# Tuning a minibinder against MJ1642

A phenylalanine sits among leucines and tyrosines in a largely helical, hydrophobic site on MJ1642, an uncharacterized protein from Methanocaldococcus jannaschii. The binder is a 74-residue, three-helix design. All structures and outcomes here come from computational prediction, and no binding has been measured.

Target sequence: MEELGRNVDVSIFRILRFMNLRKYIGIDNEMLMYYFGKELSKNLNFKNFKELSNFYKEYKLGRIEMVSENPIKIRIYDCISCSGLPDVGKPLCHFEAGFLAGYIENVFNKKCYIIETHCWGLGNKFCQFEVRLVDNKKSENCFASSGDCNGYFGKNRTKKL

Starting binder: MDNYSKEQQLIIKLLVAMFKLLFMKVSPKGDEKYIEKFKKEAEEEMKKVESNPNISKEIIDLLKDIFDFVMNIQ

Here is the predicted structure of the unmutated complex.
């Protein structure tokens, strides 16, 4: 099959973002991309960051770097989800957030929450994530639980809930 | 996942399985082991969705169209 202009891998991720599943099924595409990323990385079960970085290179998902280990901060250049997109006032890299969360949870054997702090969708020229491990003994509040709805979308931490 | 209904959770599981399969099929380095694993997963989840009386025929038909497309990618 011939290429459709851009790499097929890019088209897949971006098409999934634009599906209107909320209208028909009540499912947020952002959360779906997060779950997809998380389940994929958990199945691939990378042993260390070098394996994750090699996977990113081989599958052309971007160029990934660990910029801080405490607190955990991970940066992606040329991100497949958002590179070249305009500033739309919000983070866009939901697959990547899930993918990184799954990797971190496997490696540390702990739950985490993750937020995207930099994104092309926020006006930046790279994507960056902060990841916090959850202490299972303390995890009664929303930040400490799964990271599925509250920990991922960081800036949407509700004042009233 | 806890914020979604039981039916929505089934649909999410199916979509995730199909997306994982699609990812592996179209990737240059797609691993046959994962393709077969995710194919089986998608088939099992599709059956659960198709047999659920609380999921509308319109939604099942949409999901089946996507499922058939993903399954037939070479």
């Amino acid at each position: 099959m011939e290429e459709l202009g851009r790499n097929v891998d890019v088209s897949i991720f971006r098409i999934l973002r634009f599906m209107n599943l909320r209208k028909y099924i009540g499912i947020d595409n952002e959360m779906l991309m997060y779950y997809f990323g998380k389940e994929l990385s958990k199945n691939l079960n990378f042993k260390n960051f070098k394996e994750l970085s090699n996977f990113y290179k081989e599958y052309k998902l971007g160029r990934i770097e660990m910029v801080s280990e405490n607190p955990i901060k991970i940066r992606i250049y040329d991100c497949i989800s958002c590179s070249g997109l305009p500033d739309v006032g919000k983070p866009l890299c939901h697959f990547e957030a899930g993918f990184l969360a799954g990797y971190i949870e496997n490696v540390f054997n702990k739950k985490c929450y993750i937020i995207e702090t930099h994104c092309w969708g926020l006006g930046n020229k790279f994507c960056q994530f902060e990841v916090r491990l959850v202490d299972n003994k303390k995890s009664e509040n929303c930040f400490a639980s799964s990271g599925d709805c509250n920990g991922y979308f960081g800036k949407n931490r509700t004042k009233k809930l | 996942m806890d914020n979604y209904s039981k039916e929505q959770q089934l649909i999410i599981k199916l979509l995730v399985a199909m997306f994982k399969l699609l990812f592996m099929k179209v990737s240059p380095k797609g691993d046959e082991k994962y393709i077969e694993k995710f194919k089986k997963e998608a088939e099992e989840e599709m059956k659960k969705v198709e047999s659920n009386p609380n999921i509308s025929k319109e939604i099942i038909d949409l999901l089946k169209d996507i499922f058939d497309f993903v399954m037939n990618i070479q």

That phenylalanine is the target's Phe36. The binder's first helix lies across it, running from a target loop around Ile27 to a pocket lined by Leu40, Phe55, Tyr59 and Leu61. Substitutions always refer to the binder.

Candidate 1. What does Q8K do in the first helix? Prediction: it comes out behind the starting design. Lysine keeps the glutamine's hydrogen bond to the backbone of target Ile25 and adds packing there, but binder Met1 and Tyr4 lose their hydrogen bonds to the target. A loosened N-terminus may be the cost, and Gln8 stays.

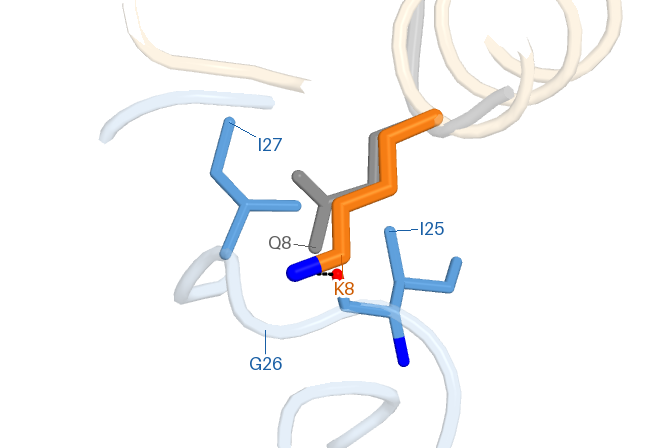
Q8K beside target Ile25, Gly26 and Ile27, with the old side chain gray, the new one orange and target residues blue. These views use one predicted model apiece and draw its polar contacts as dashes; the description keeps to bonds found in a majority of the models.

Candidate 2. How does N3G+I12M+I66F+F69Y fare? Prediction: the modelled interaction gets stronger, making this the best design so far. In the third helix, Phe66 settles against target Phe18 and Tyr69 against Ser11, where their predecessors make little or no contact. Binder Met12 keeps the isoleucine's packing with target Ile27 and Tyr35, while loop position 3 still has no lasting partner. The added aromatic surface plausibly helps, though no substitution is tested alone.

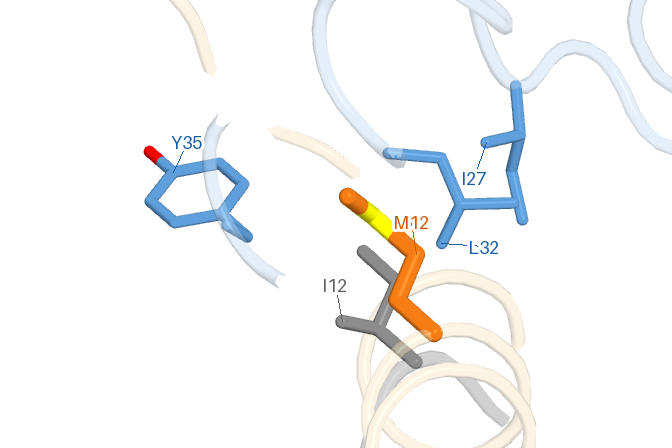
I12M with target Ile27, Leu32 and Tyr35.

Candidate 3. What about M12Y+L62F, in the first and third helices? Prediction: the pair is expected to be strongly deleterious and is dropped. Tyr12 trades target Ile27 for Leu32, while Phe62 extends beyond target Phe18 to Arg17 and Ile25. Binder Gln8 also loses target Ile27, and Tyr4 loses a hydrogen bond to Asp28, so a disturbed hold on that loop may outweigh the new packing.

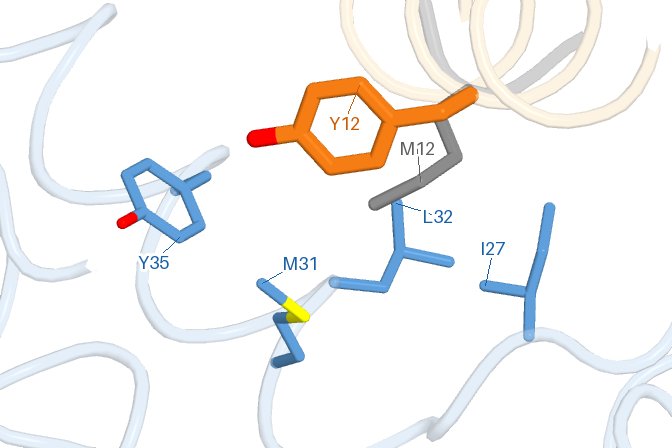
M12Y among target Ile27, Met31, Leu32 and Tyr35.

Candidate 4. What follows from D2W+Q8S+F23W+M24F? Prediction: this candidate comes out far behind and is set aside. Trp2 finds no steady partner, and Ser8 retains the bond to target Ile25. Late in the first helix, Trp23 adds target Phe13 and Phe95 to its pocket contacts, and position 24 swaps target Leu44 for Leu40 and Tyr59. The binder shifts and its Lys29 loses a backbone hydrogen bond to target Tyr59, suggesting that the bulkier rings compromise the fit.

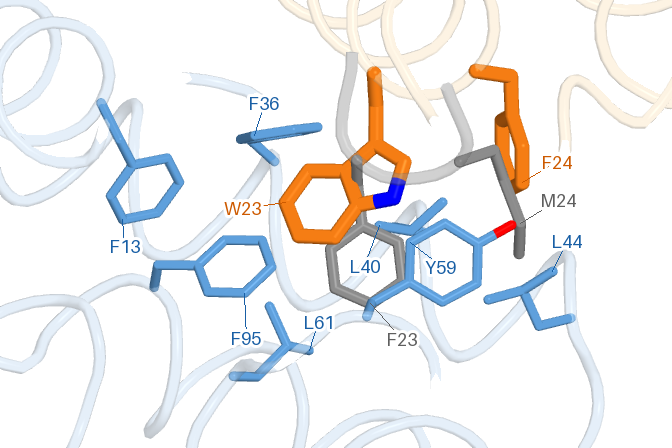
F23W+M24F with target residues including Phe36, Leu40, Tyr59 and Phe95.

Candidate 5. How does the N-terminal region respond to D2Q+Y4V+Q8Y+M12Y? Prediction: the design is expected to bind far worse and is discarded. The outgoing Tyr4, Gln8 and Met12 all rest against target Ile27, and Tyr4 and Gln8 also hydrogen-bond to the nearby target backbone. Replacing them together may undo that anchor, but the new placement is too uncertain to interpret.

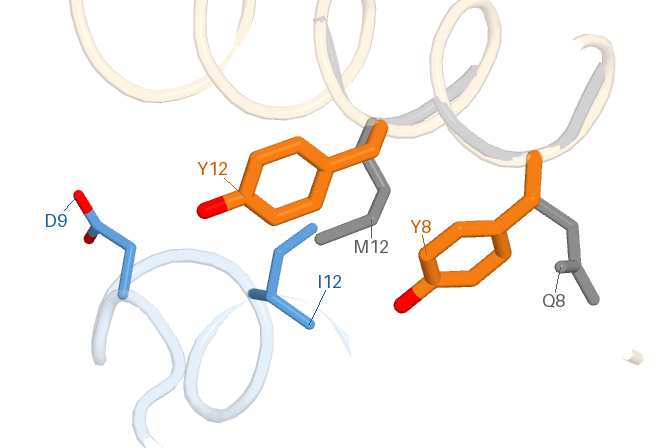
M12Y+Q8Y near target Asp9 and Ile12, with the earlier binder overlaid on the candidate's pose.

Candidate 6. And Y4M alone, in the binder's opening loop? Prediction: it is expected to be neutral, so Tyr4 stays. Methionine gives up the tyrosine's packing with target Ile27 and its hydrogen bonds to Asp28, leaning on Met31 instead. Fresh hydrophobic contact seems able to compensate for those bonds.

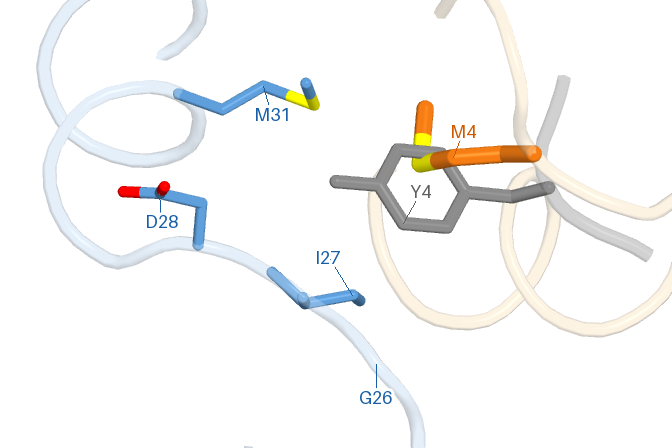
Y4M beside target Gly26, Ile27, Asp28 and Met31.

Candidate 7. What happens when K20A+K29L replaces two lysines? Prediction: the modelled interaction gets much weaker, and both lysines are kept. In the first helix, Lys20 lays its long chain along target Phe36, Glu39 and Leu40 and hydrogen-bonds to Asn43, whereas alanine hardly reaches the surface. In the following loop, Leu29 still touches target Glu58 and Tyr59 but loses the salt bridge to the former and the backbone hydrogen bond to the latter. The binder shifts, and either substitution could be responsible.

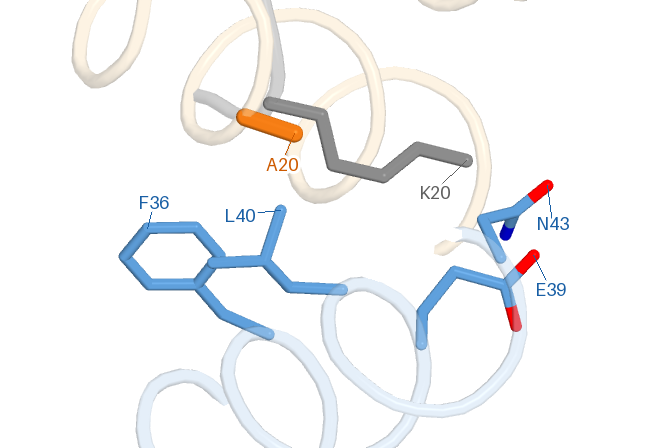
K20A opposite target Phe36, Glu39, Leu40 and Asn43.

Candidate 8. Where does Q8F+F19H+I59M+L62Q land? Prediction: far behind the best design so far, which stands. Before the change, binder Phe19 nestles against target Leu32, Met33 and Phe36, while Ile59 and Leu62 cover target Ile25 and Phe18. Histidine and glutamine bring polarity to greasy surfaces, and Phe8 has no side-chain hydrogen bond to offer. These are only possible causes, since the candidate cannot be placed reliably.

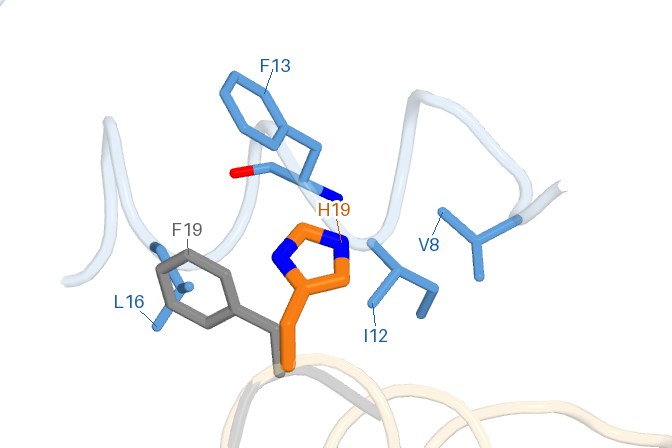
F19H near target Val8, Ile12, Phe13 and Leu16, with the earlier binder overlaid on the candidate's pose.

Candidate 9. What is the effect of K20Y+I59V? Prediction: it is expected to be very harmful and is not carried forward. A rigid, neutral ring replaces the flexible lysine beside target Glu39 and Asn43, and valine shortens the third-helix side chain that meets target Ile25. Either might spoil the fit, but no trustworthy arrangement emerges to show how.

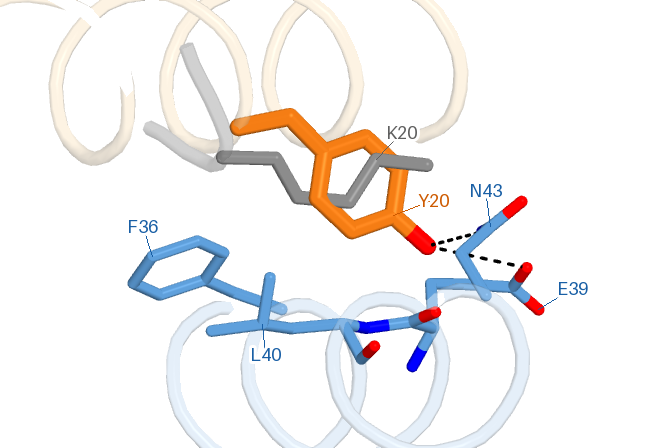
K20Y with target Phe36, Glu39, Leu40 and Asn43.

Candidate 10. How does the first helix take M12L+V16W? Prediction: the modelled interaction becomes far weaker, and neither substitution is kept. Leucine puts a branched chain where methionine meets target Ile27 and Tyr35. Binder Val16 already sits against target Tyr35, Phe36 and Glu39, so tryptophan may lack room, although the new geometry is too doubtful to confirm that.

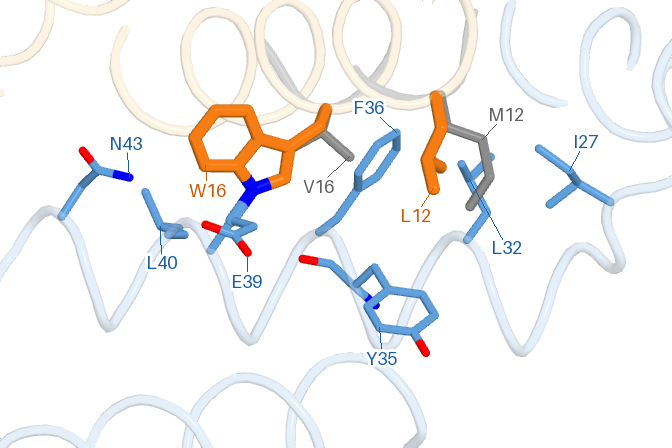
V16W+M12L with target residues including Ile27, Tyr35, Phe36 and Glu39.

Candidate 11. What comes of F19L+K20M+Y34F+F67H, spread over all three helices? Prediction: it is expected to bind worse and is left aside. Leu19 holds target Leu32 and Phe36 but loses Met33, and Met20 preserves the lysine's packing without its hydrogen bond to target Asn43. Binder Phe34 leaves target Leu44 and only grazes Asn43, while position 67 makes no steady contact either way. Binder Val16 and Phe23 both lose target Phe36, so thinner central packing may contribute.

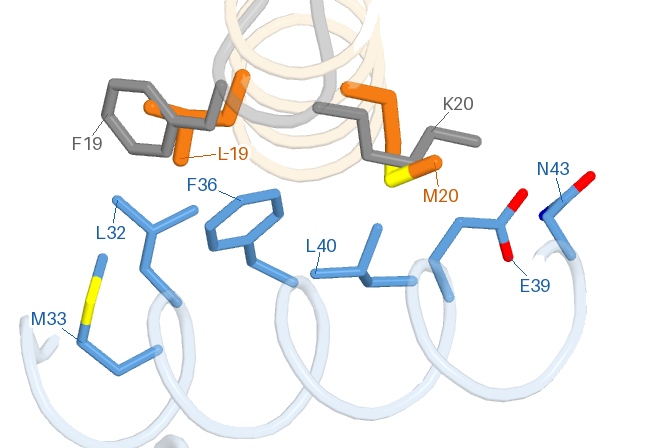
K20M+F19L with target residues including Leu32, Met33, Phe36 and Asn43.

Candidate 12. What does Y34F do by itself? Prediction: it comes out slightly ahead and joins the best design so far. This second-helix ring rests against target Leu44 with or without its hydroxyl, so the contacts do not explain the gain, though a less polar ring may suit a leucine neighbour. The same substitution appears in candidate 11, showing how a group can mask one member's effect.

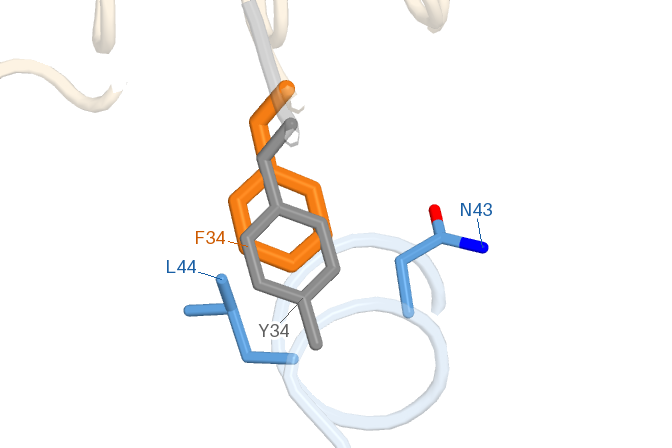
Y34F beside target Asn43 and Leu44.

Candidate 13. How about F23L+K29L+F34L+F38Y? Prediction: the set is expected to be severely deleterious and is dropped. Leucines replace the ring filling the target's Phe55 pocket, the lysine beside Tyr59 and the ring against Leu44. Binder position 38, which faces target Leu40 and Asn43, gains a hydroxyl. Lost aromatic packing is a reasonable guess, but the binder has no dependable placement to check it against.

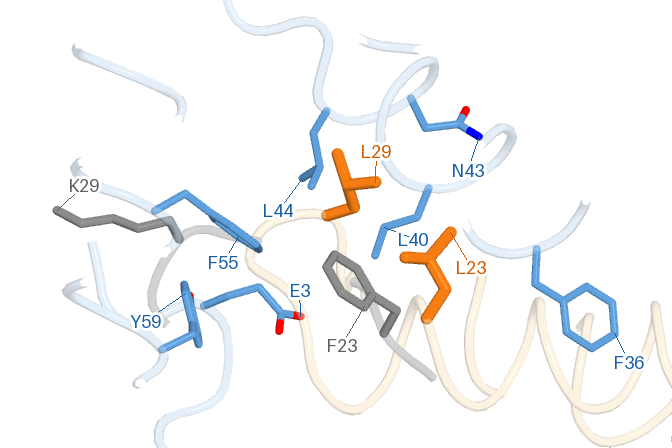
F23L+K29L with target residues including Phe36, Leu40, Phe55 and Tyr59.

Candidate 14. What does S27N+E45R change? Prediction: the modelled interaction gets slightly stronger, and both substitutions are kept. Loop residue Asn27 touches target Tyr59, as serine does. In the second helix, Arg45 forms a salt bridge with target Glu39, where glutamate has no steady partner. The binder shifts, and its Lys20 also pairs with Glu39, although its Glu41 comes close to that same negative charge. Better charge matching may explain the gain, but neither substitution is isolated.

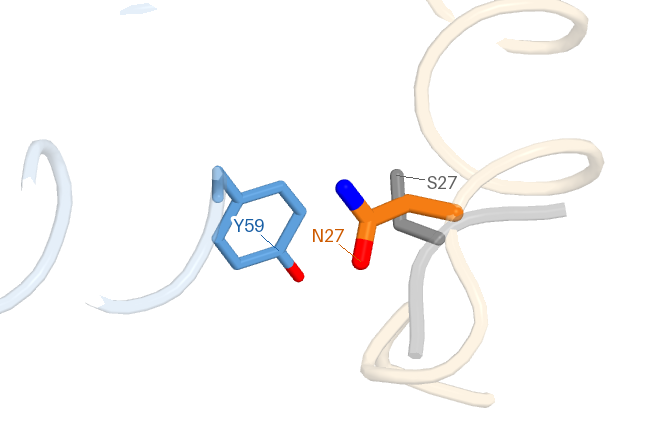
S27N beside target Tyr59.

Candidate 14 is the best design overall. It carries N3G+I12M+S27N+Y34F+E45R+I66F+F69Y and is predicted to bind far better than the starting design, with a confidently modelled interface.

Final binder: MDGYSKEQQLIMKLLVAMFKLLFMKVNPKGDEKFIEKFKKEAEERMKKVESNPNISKEIIDLLKDFFDYVMNIQ

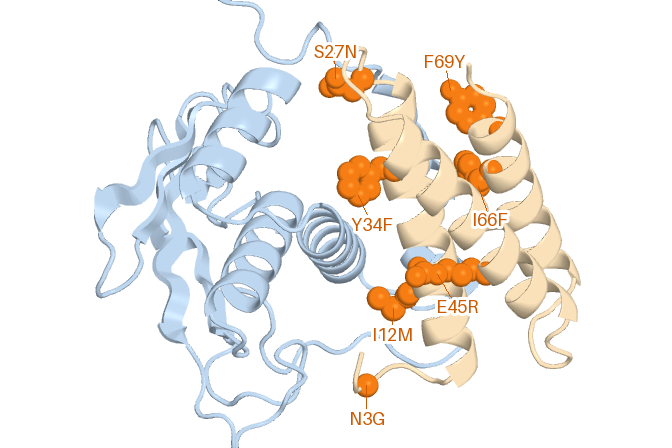
The final complex, with the target pale blue, the binder pale orange and side chains that differ from the start as orange spheres.

The predictions favor a mostly hydrophobic first helix on the binder: flexible Met12 against target Ile27 and Tyr35, compact Val16 and aromatic Phe19 around target Phe36, and Phe23 in the pocket. Binder Gln8 hydrogen-bonds to the target backbone, Lys29 holds target Tyr59, and Lys20 and Arg45 offer positive charge to target Glu39. On the flanks, binder Phe34 and Phe38 cover the target around Asn43, while Phe66 and Tyr69 reach target Phe18 and Ser11. Position 4 accepts tyrosine or methionine.

They disfavor lysine at binder position 8. On evidence from combined substitutions only, they also caution against large rings at 12 and 16, smaller or more polar residues at 19, resizing Phe23, and replacing Lys20 or Lys29.